# Designing a minibinder for a Paraburkholderia carrier domain

The surface this binder covers is a largely helical face of a carrier domain-containing protein from Paraburkholderia. Nonpolar side chains lie along its middle, with charged residues and loops around them.

Target sequence: MTDFAVSIPVFTEQKGKRHTMRERIIKIIWSAIDRENDLRDTPIDVSAGEDTQLYGLNGQVDSLGLVSLVVEVESEIERKLGASVTLVSDRAMSARRSPFATIASLADYALSLTSEVTGV

Starting minibinder, 76 residues: SEEEAERIHSEFLKLARDGVRAVKKEKEATGGDDLELIEAVKEEALSKFRAFIEKNGDPAFVEKLERIIDDTIQAN

Co-folded model of the target and the binder:
Amino acid sequence: MTDFAVSIPVFTEQKGKRHTMRERIIKIIWSAIDRENDLRDTPIDVSAGEDTQLYGLNGQVDSLGLVSLVVEVESEIERKLGASVTLVSDRAMSARRSPFATIASLADYALSLTSEVTGV
Amino acid sequence: SEEEAERIHSEFLKLARDGVRAVKKEKEATGGDDLELIEAVKEEALSKFRAFIEKNGDPAFVEKLERIIDDTIQAN
């Protein structure tokens, strides 16, 4: 989120602050994980916060668990943010570092795609 | 061949994602009220995925995808 340019009262940021797009996407991802955990025998352990491992070598979900999660995230981004994004794409699969590895990387990837659709 | 394995994995993910998304969209569009149409979308998605898996993968993935789709249909 871009800070206000001229004056930011020290305590105003703690009250009534608008959520950044990244914060909104993180909340969408948290909600999607919570829904996925209702379906799993072994819930995804989110105690590491944004560093939570999702998919890959040390990941907590397999390929189809990732698909289930990603479809929910795409759907919620469209519903809540008005952006139609596709997370499973050739770009994601050819990336040097997997965007699906952690909550943080997924959020940053989703943010970049959402910004492309909504930005100019 | 690493390139072929990456292509196969990418297609695996895309087919599975397209199937789950198609079912979810149909359920949302009908409010869950048109079970015959939702089941037709499910069967088309599974048919495509099964055909891919017969050439490229472990048959157990078809059962797992069906379970995910069924959970999607039943979710509120």

The binder lays its first and third helices against the target's Leu64, Val67, Val71 and Met93, and reaches out to the acidic Asp62, Glu72, Glu74, Glu78 and Asp90. Every structure and binding outcome here comes from prediction, and none from experiment. Each candidate edits the binder and is compared with the parent sequence, the best design up to that point.

## Aspartate 71 to leucine

Changing aspartate 71 to leucine brings a large predicted loss. Both side chains rest against the target's Leu39 from the third helix, so the more hydrophobic one finds no new partner. Meanwhile, the binder's Lys14 loses the target's Ser89 and its salt bridge to Asp90, which suggests a shift in how the binder sits.

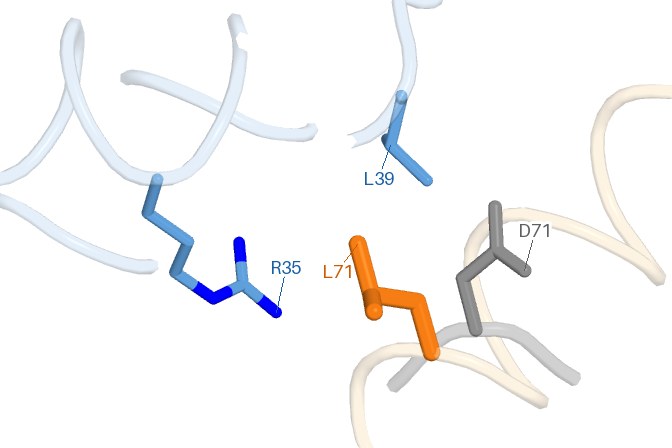
Aspartate 71 to leucine near target Arg35 and Leu39, with the old side chain gray, the new one orange and target residues blue. In every panel, a dashed line is a polar contact in that particular model; the text counts only contacts that most of the models share.

## Leucine 65 to valine

With leucine 65 changed to valine, the binder is far less likely to bind, by the model. This third-helix leucine only grazes the target's Leu64, whereas valine packs against it. The binder's His9 and Glu28 gain hydrogen bonds to target Ser63 and Ser75, but its Lys64 loses the salt bridge to Asp62. That loss, or valine's poorer fit in a helix, may outweigh the gains.

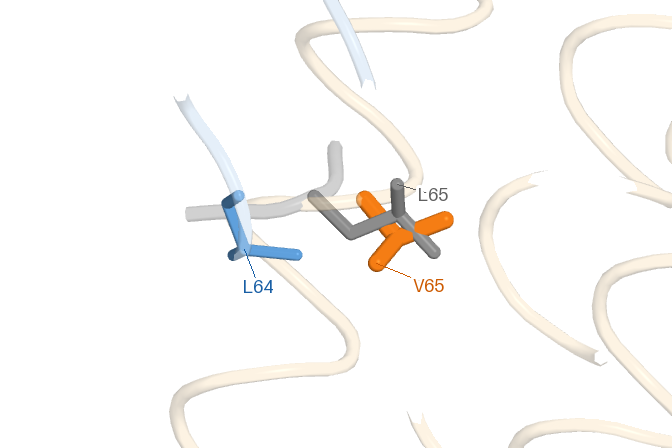
Leucine 65 to valine beside target Leu64.

## Valine 20 to threonine

The edit of valine 20 to threonine is predicted to be strongly deleterious. Valine, in the first helix, lies against the target's Val71, and the variant cannot be placed on the target reliably. Threonine has nearly the same shape but swaps a methyl for a hydroxyl, which probably suits this nonpolar spot badly.

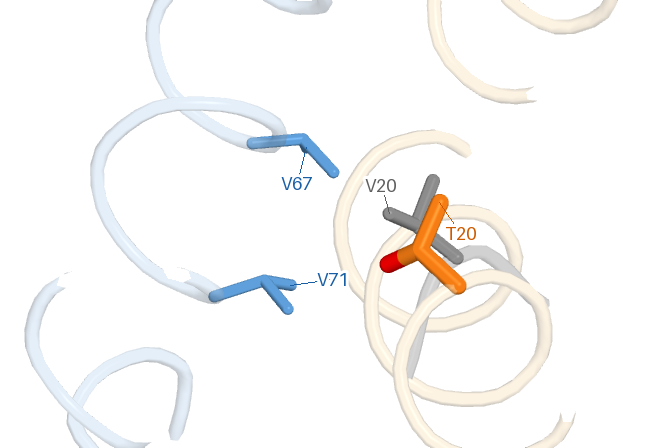
Valine 20 to threonine, laid onto the earlier design's pose, with target Val67 and Val71.

## Arginine 17 to phenylalanine

Replacing arginine 17 with phenylalanine gives a candidate predicted to bind more weakly. Arginine, in the first helix, pairs with the target's Glu74 and leans on Val88. The ring keeps Val88 and adds Val67, Val70, Val71 and Met93, while the binder's Val20 also reaches Val67. However, the Glu74 salt bridge disappears, binder Ser10 leaves Met93, and Lys14 leaves Ser89 and Asp90. The extra packing apparently cannot repay these losses.

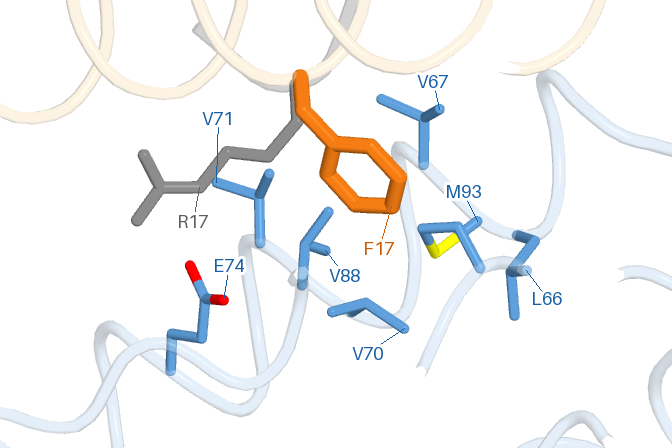
Arginine 17 to phenylalanine among target Leu66, Val67, Val70, Val71, Glu74, Val88 and Met93.

## Lysine 25 to alanine

Lysine 25 to alanine is a predicted loss. From the first helix, lysine forms a salt bridge with the target's Glu78, while the short, uncharged alanine makes no lasting contact. This charge pair seems to contribute even at the edge of the interface.

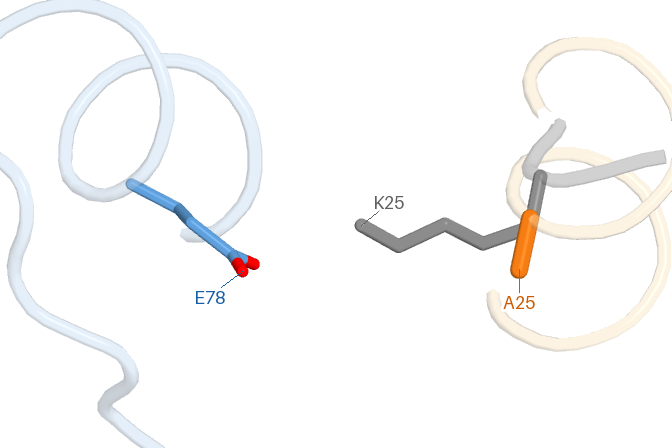
Lysine 25 to alanine near target Glu78.

## Lysine 14 to proline

When lysine 14 becomes proline, the binder is predicted to bind much more weakly. Contact with the target's Ser89 and the salt bridge to Asp90 give way to packing on Val88. The binder's Val20 and Leu65 pick up target Val67 and Leu64. Proline lacks both the charge and the backbone hydrogen-bond donor, so it probably strains the first helix as well as removing an anchor.

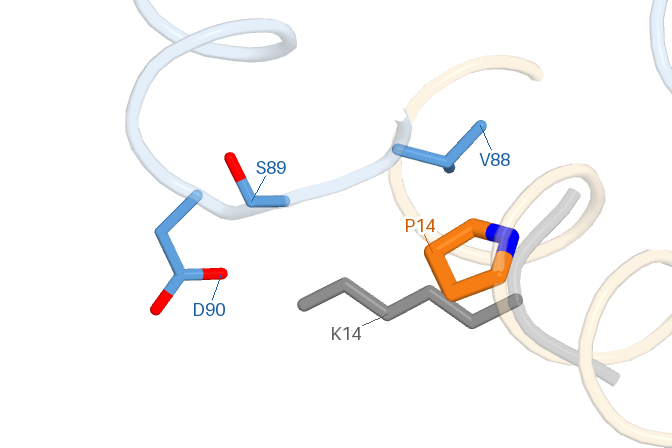
Lysine 14 to proline with target Val88, Ser89 and Asp90.

## Serine 10 to isoleucine and lysine 64 to tyrosine

Together, serine 10 to isoleucine and lysine 64 to tyrosine produce a large predicted loss. Isoleucine touches the target's Met93 from the first helix, as serine does. In the third helix, tyrosine keeps the contact with target Leu64 but replaces the Asp62 salt bridge with a hydrogen bond and packing. Binder Lys14 also slips off Ser89. The missing charge pair is a plausible cause, but the edits' effects cannot be separated.

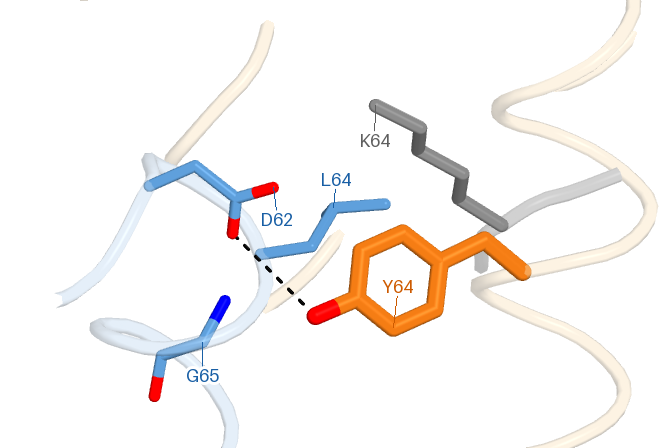
Lysine 64 to tyrosine with target Asp62, Leu64 and Gly65.

## Phenylalanine 12 to isoleucine

By the model, changing phenylalanine 12 to isoleucine makes binding far less likely. The ring extends from the first helix onto the target's Ser63 and Leu64, and isoleucine holds neither. Hydrophobicity alone appears insufficient without the ring's reach and broad face.

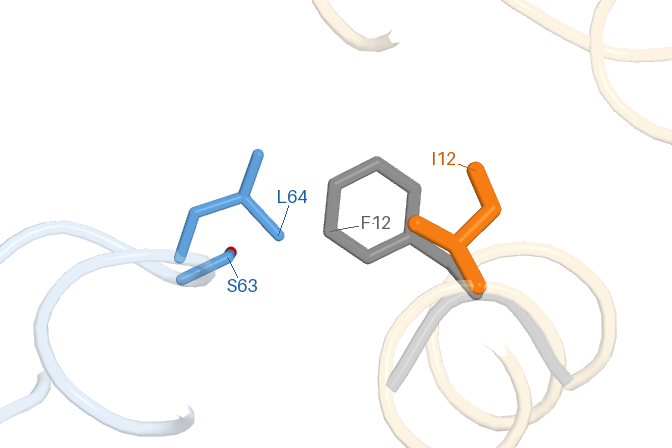
Phenylalanine 12 to isoleucine beside target Ser63 and Leu64.

## Glutamate 28 to proline

Substituting proline for glutamate 28 is predicted to be highly deleterious. Glutamate forms a salt bridge with the target's Arg79, and with proline the model finds no dependable binding arrangement. Besides removing the charge, proline may distort this late part of the first helix.

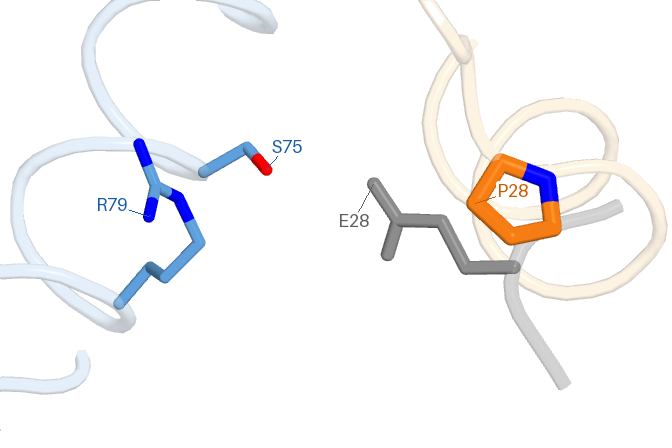
Glutamate 28 to proline, laid onto the earlier design's pose, with target Ser75 and Arg79.

## Isoleucine 68 to valine

Changing isoleucine 68 to valine brings a predicted gain. Isoleucine touches the target's Leu64 and Ser68 from the third helix, and valine, one carbon smaller, keeps only Ser68. The binder's Leu65 now packs against Leu64, and its Val20 reaches Val67. Less bulk may let the helices settle closer, although the same new contacts accompany a predicted loss with proline 14. This candidate becomes the parent sequence.

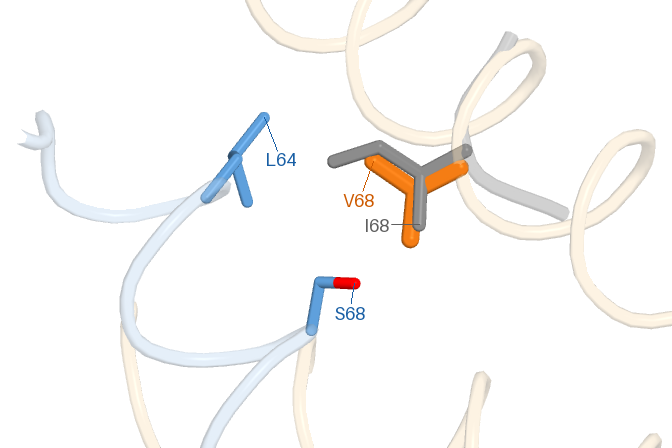
Isoleucine 68 to valine with target Leu64 and Ser68.

## Lysine 24 to arginine and aspartate 71 to asparagine

The candidate combining lysine 24 to arginine with aspartate 71 to asparagine is predicted to bind more weakly. In the first helix, arginine keeps lysine's salt bridge to the target's Glu72 and its contact with Ser75, adding packing on the former and a hydrogen bond to the latter. Like lysine, it sits near the similarly charged target Arg35. Asparagine still touches Leu39. These contacts do not explain the result, and neither edit can be singled out.

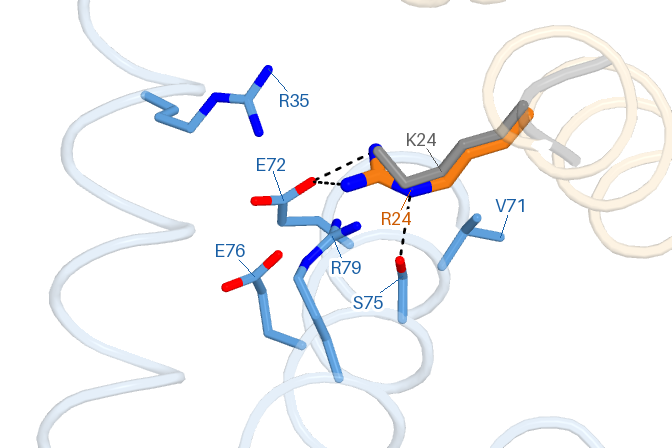
Lysine 24 to arginine among target Arg35, Val71, Glu72, Ser75, Glu76 and Arg79.

## Leucine 37 to alanine

A large predicted loss follows the edit of leucine 37 to alanine. Neither residue, in the second helix, has a persistent target contact. Yet the binder's Arg17 loses target Val88, while its Val68 gains Leu64. Leucine may support the binder's own fold and so position the helices that do touch the target.

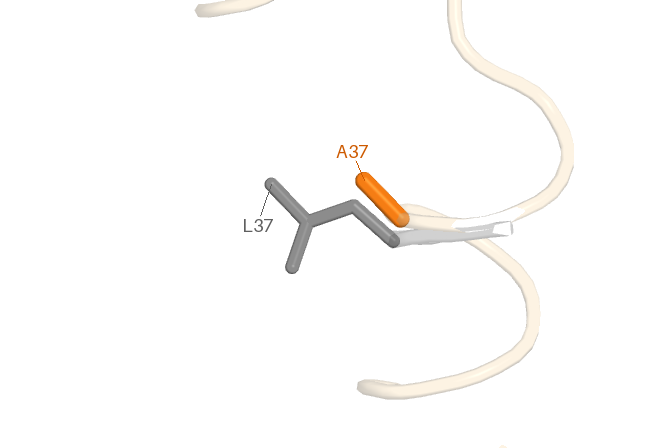
Leucine 37 to alanine, with no target residue close enough to draw.

## Alanine 45 to glycine

With alanine 45 changed to glycine, binding is much less likely, by the model. This second-helix alanine also has no stable contact with the target, but the variant's placement becomes uncertain. Glycine makes a backbone more flexible and probably destabilizes the helix.

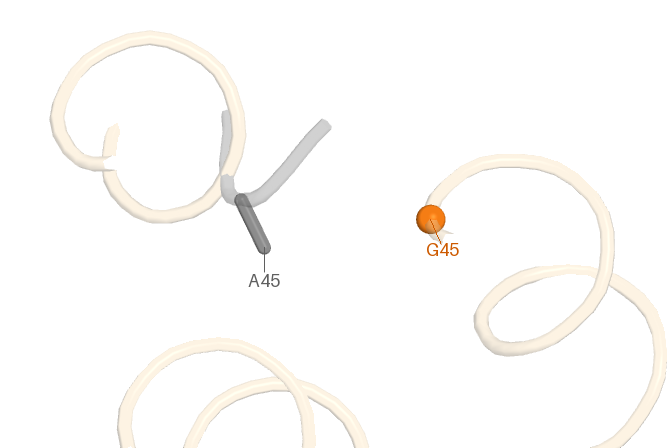
Alanine 45 to glycine, laid onto the earlier design's pose, with no target residue close enough to draw.

## Glycine 19 to serine and phenylalanine 61 to aspartate

Paired, glycine 19 to serine and phenylalanine 61 to aspartate are predicted to be beneficial. Position 19 makes no steady target contact before or after, and aspartate touches the target's Leu64 as phenylalanine does, so the contacts offer little explanation. Serine may stiffen the first helix, and aspartate may suit the start of the third, but neither is tested alone. Both edits join Val68 in the new parent sequence.

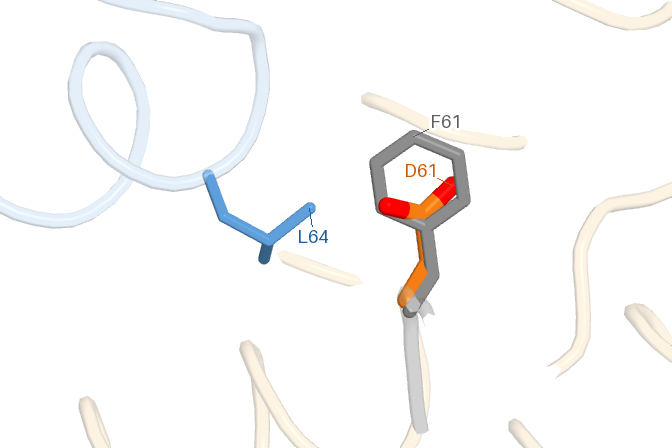
Phenylalanine 61 to aspartate beside target Leu64.

## Serine 10 to alanine

Serine 10 to alanine is predicted to be neutral. Either small side chain rests on the target's Met93, so the hydroxyl seems dispensable. The parent sequence keeps its serine.

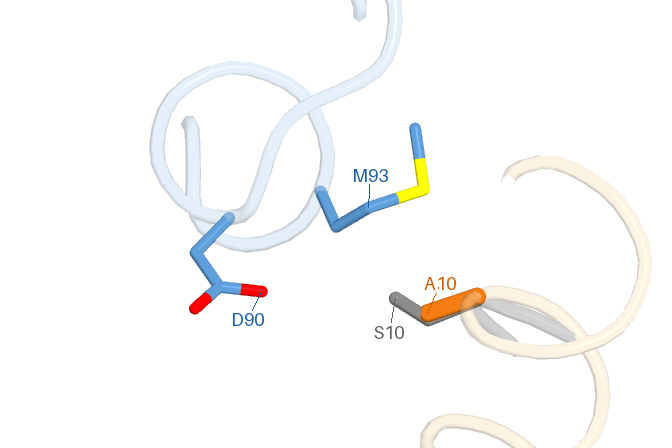
Serine 10 to alanine with target Asp90 and Met93.

## Histidine 9 to methionine and phenylalanine 12 to glutamine

Changing histidine 9 to methionine along with phenylalanine 12 to glutamine gives a candidate predicted to bind far more weakly. Histidine, in the first helix, hydrogen-bonds to the target's Tyr55, which methionine merely brushes. Glutamine loses Ser63 and Leu64, as isoleucine does at this position. That echo supports a need for the ring, but histidine's share of the loss remains unknown.

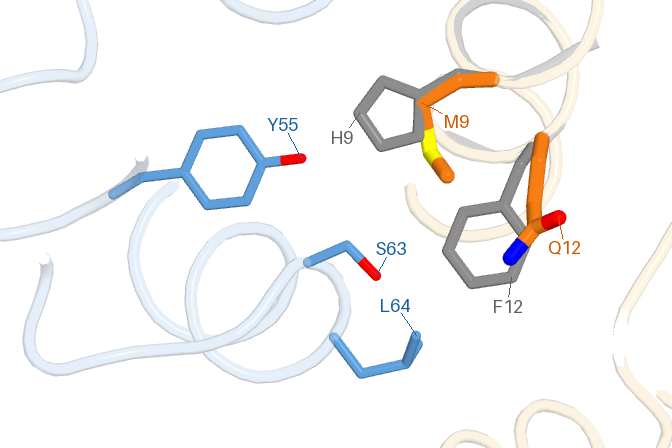
Histidine 9 to methionine and phenylalanine 12 to glutamine with target Tyr55, Ser63 and Leu64.

## The final design

The best design carries isoleucine 68 to valine, glycine 19 to serine and phenylalanine 61 to aspartate. By the model, it is far more likely to bind than the starting design, and its interface is predicted with confidence.

Final sequence: SEEEAERIHSEFLKLARDSVRAVKKEKEATGGDDLELIEAVKEEALSKFRAFIEKNGDPADVEKLERVIDDTIQAN

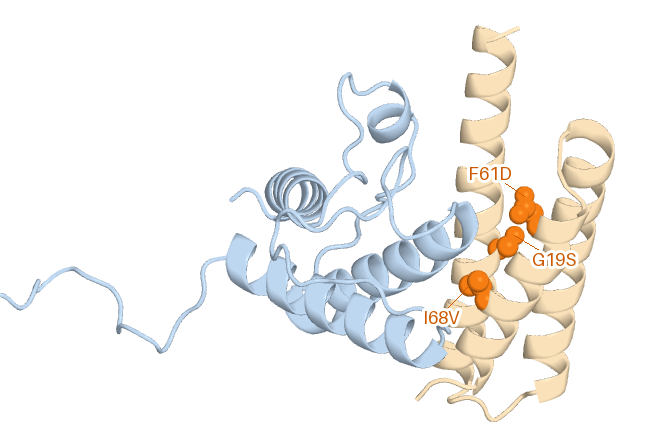
The whole final complex, with the target pale blue, the binder pale orange and side chains that differ from the start as orange spheres.

## What this target wants from a binder

The predictions favor a first helix with a nonpolar stripe: an aromatic ring at position 12 against the target's Ser63 and Leu64, and valine at 20 against Val67 and Val71. Leu13 and Ala16 complete the stripe but are never varied. Serine or alanine serves at position 10, and His9 supplies a hydrogen bond to target Tyr55.

Around the stripe, they favor positive side chains facing the target's acids, with Lys14 at Asp90, Arg17 at Glu74 and Lys25 at Glu78. The binder's Lys24 and Lys64 pair likewise with Glu72 and Asp62, though neither is edited alone. On the third helix, they favor leucine at 65, the compact valine at 68 and aspartate at 71, with Asp61 supported only alongside Ser19.

The predictions disfavor prolines or added glycine within helices, a hydroxyl at position 20, trimming Leu37, and trading salt bridges for hydrophobic bulk.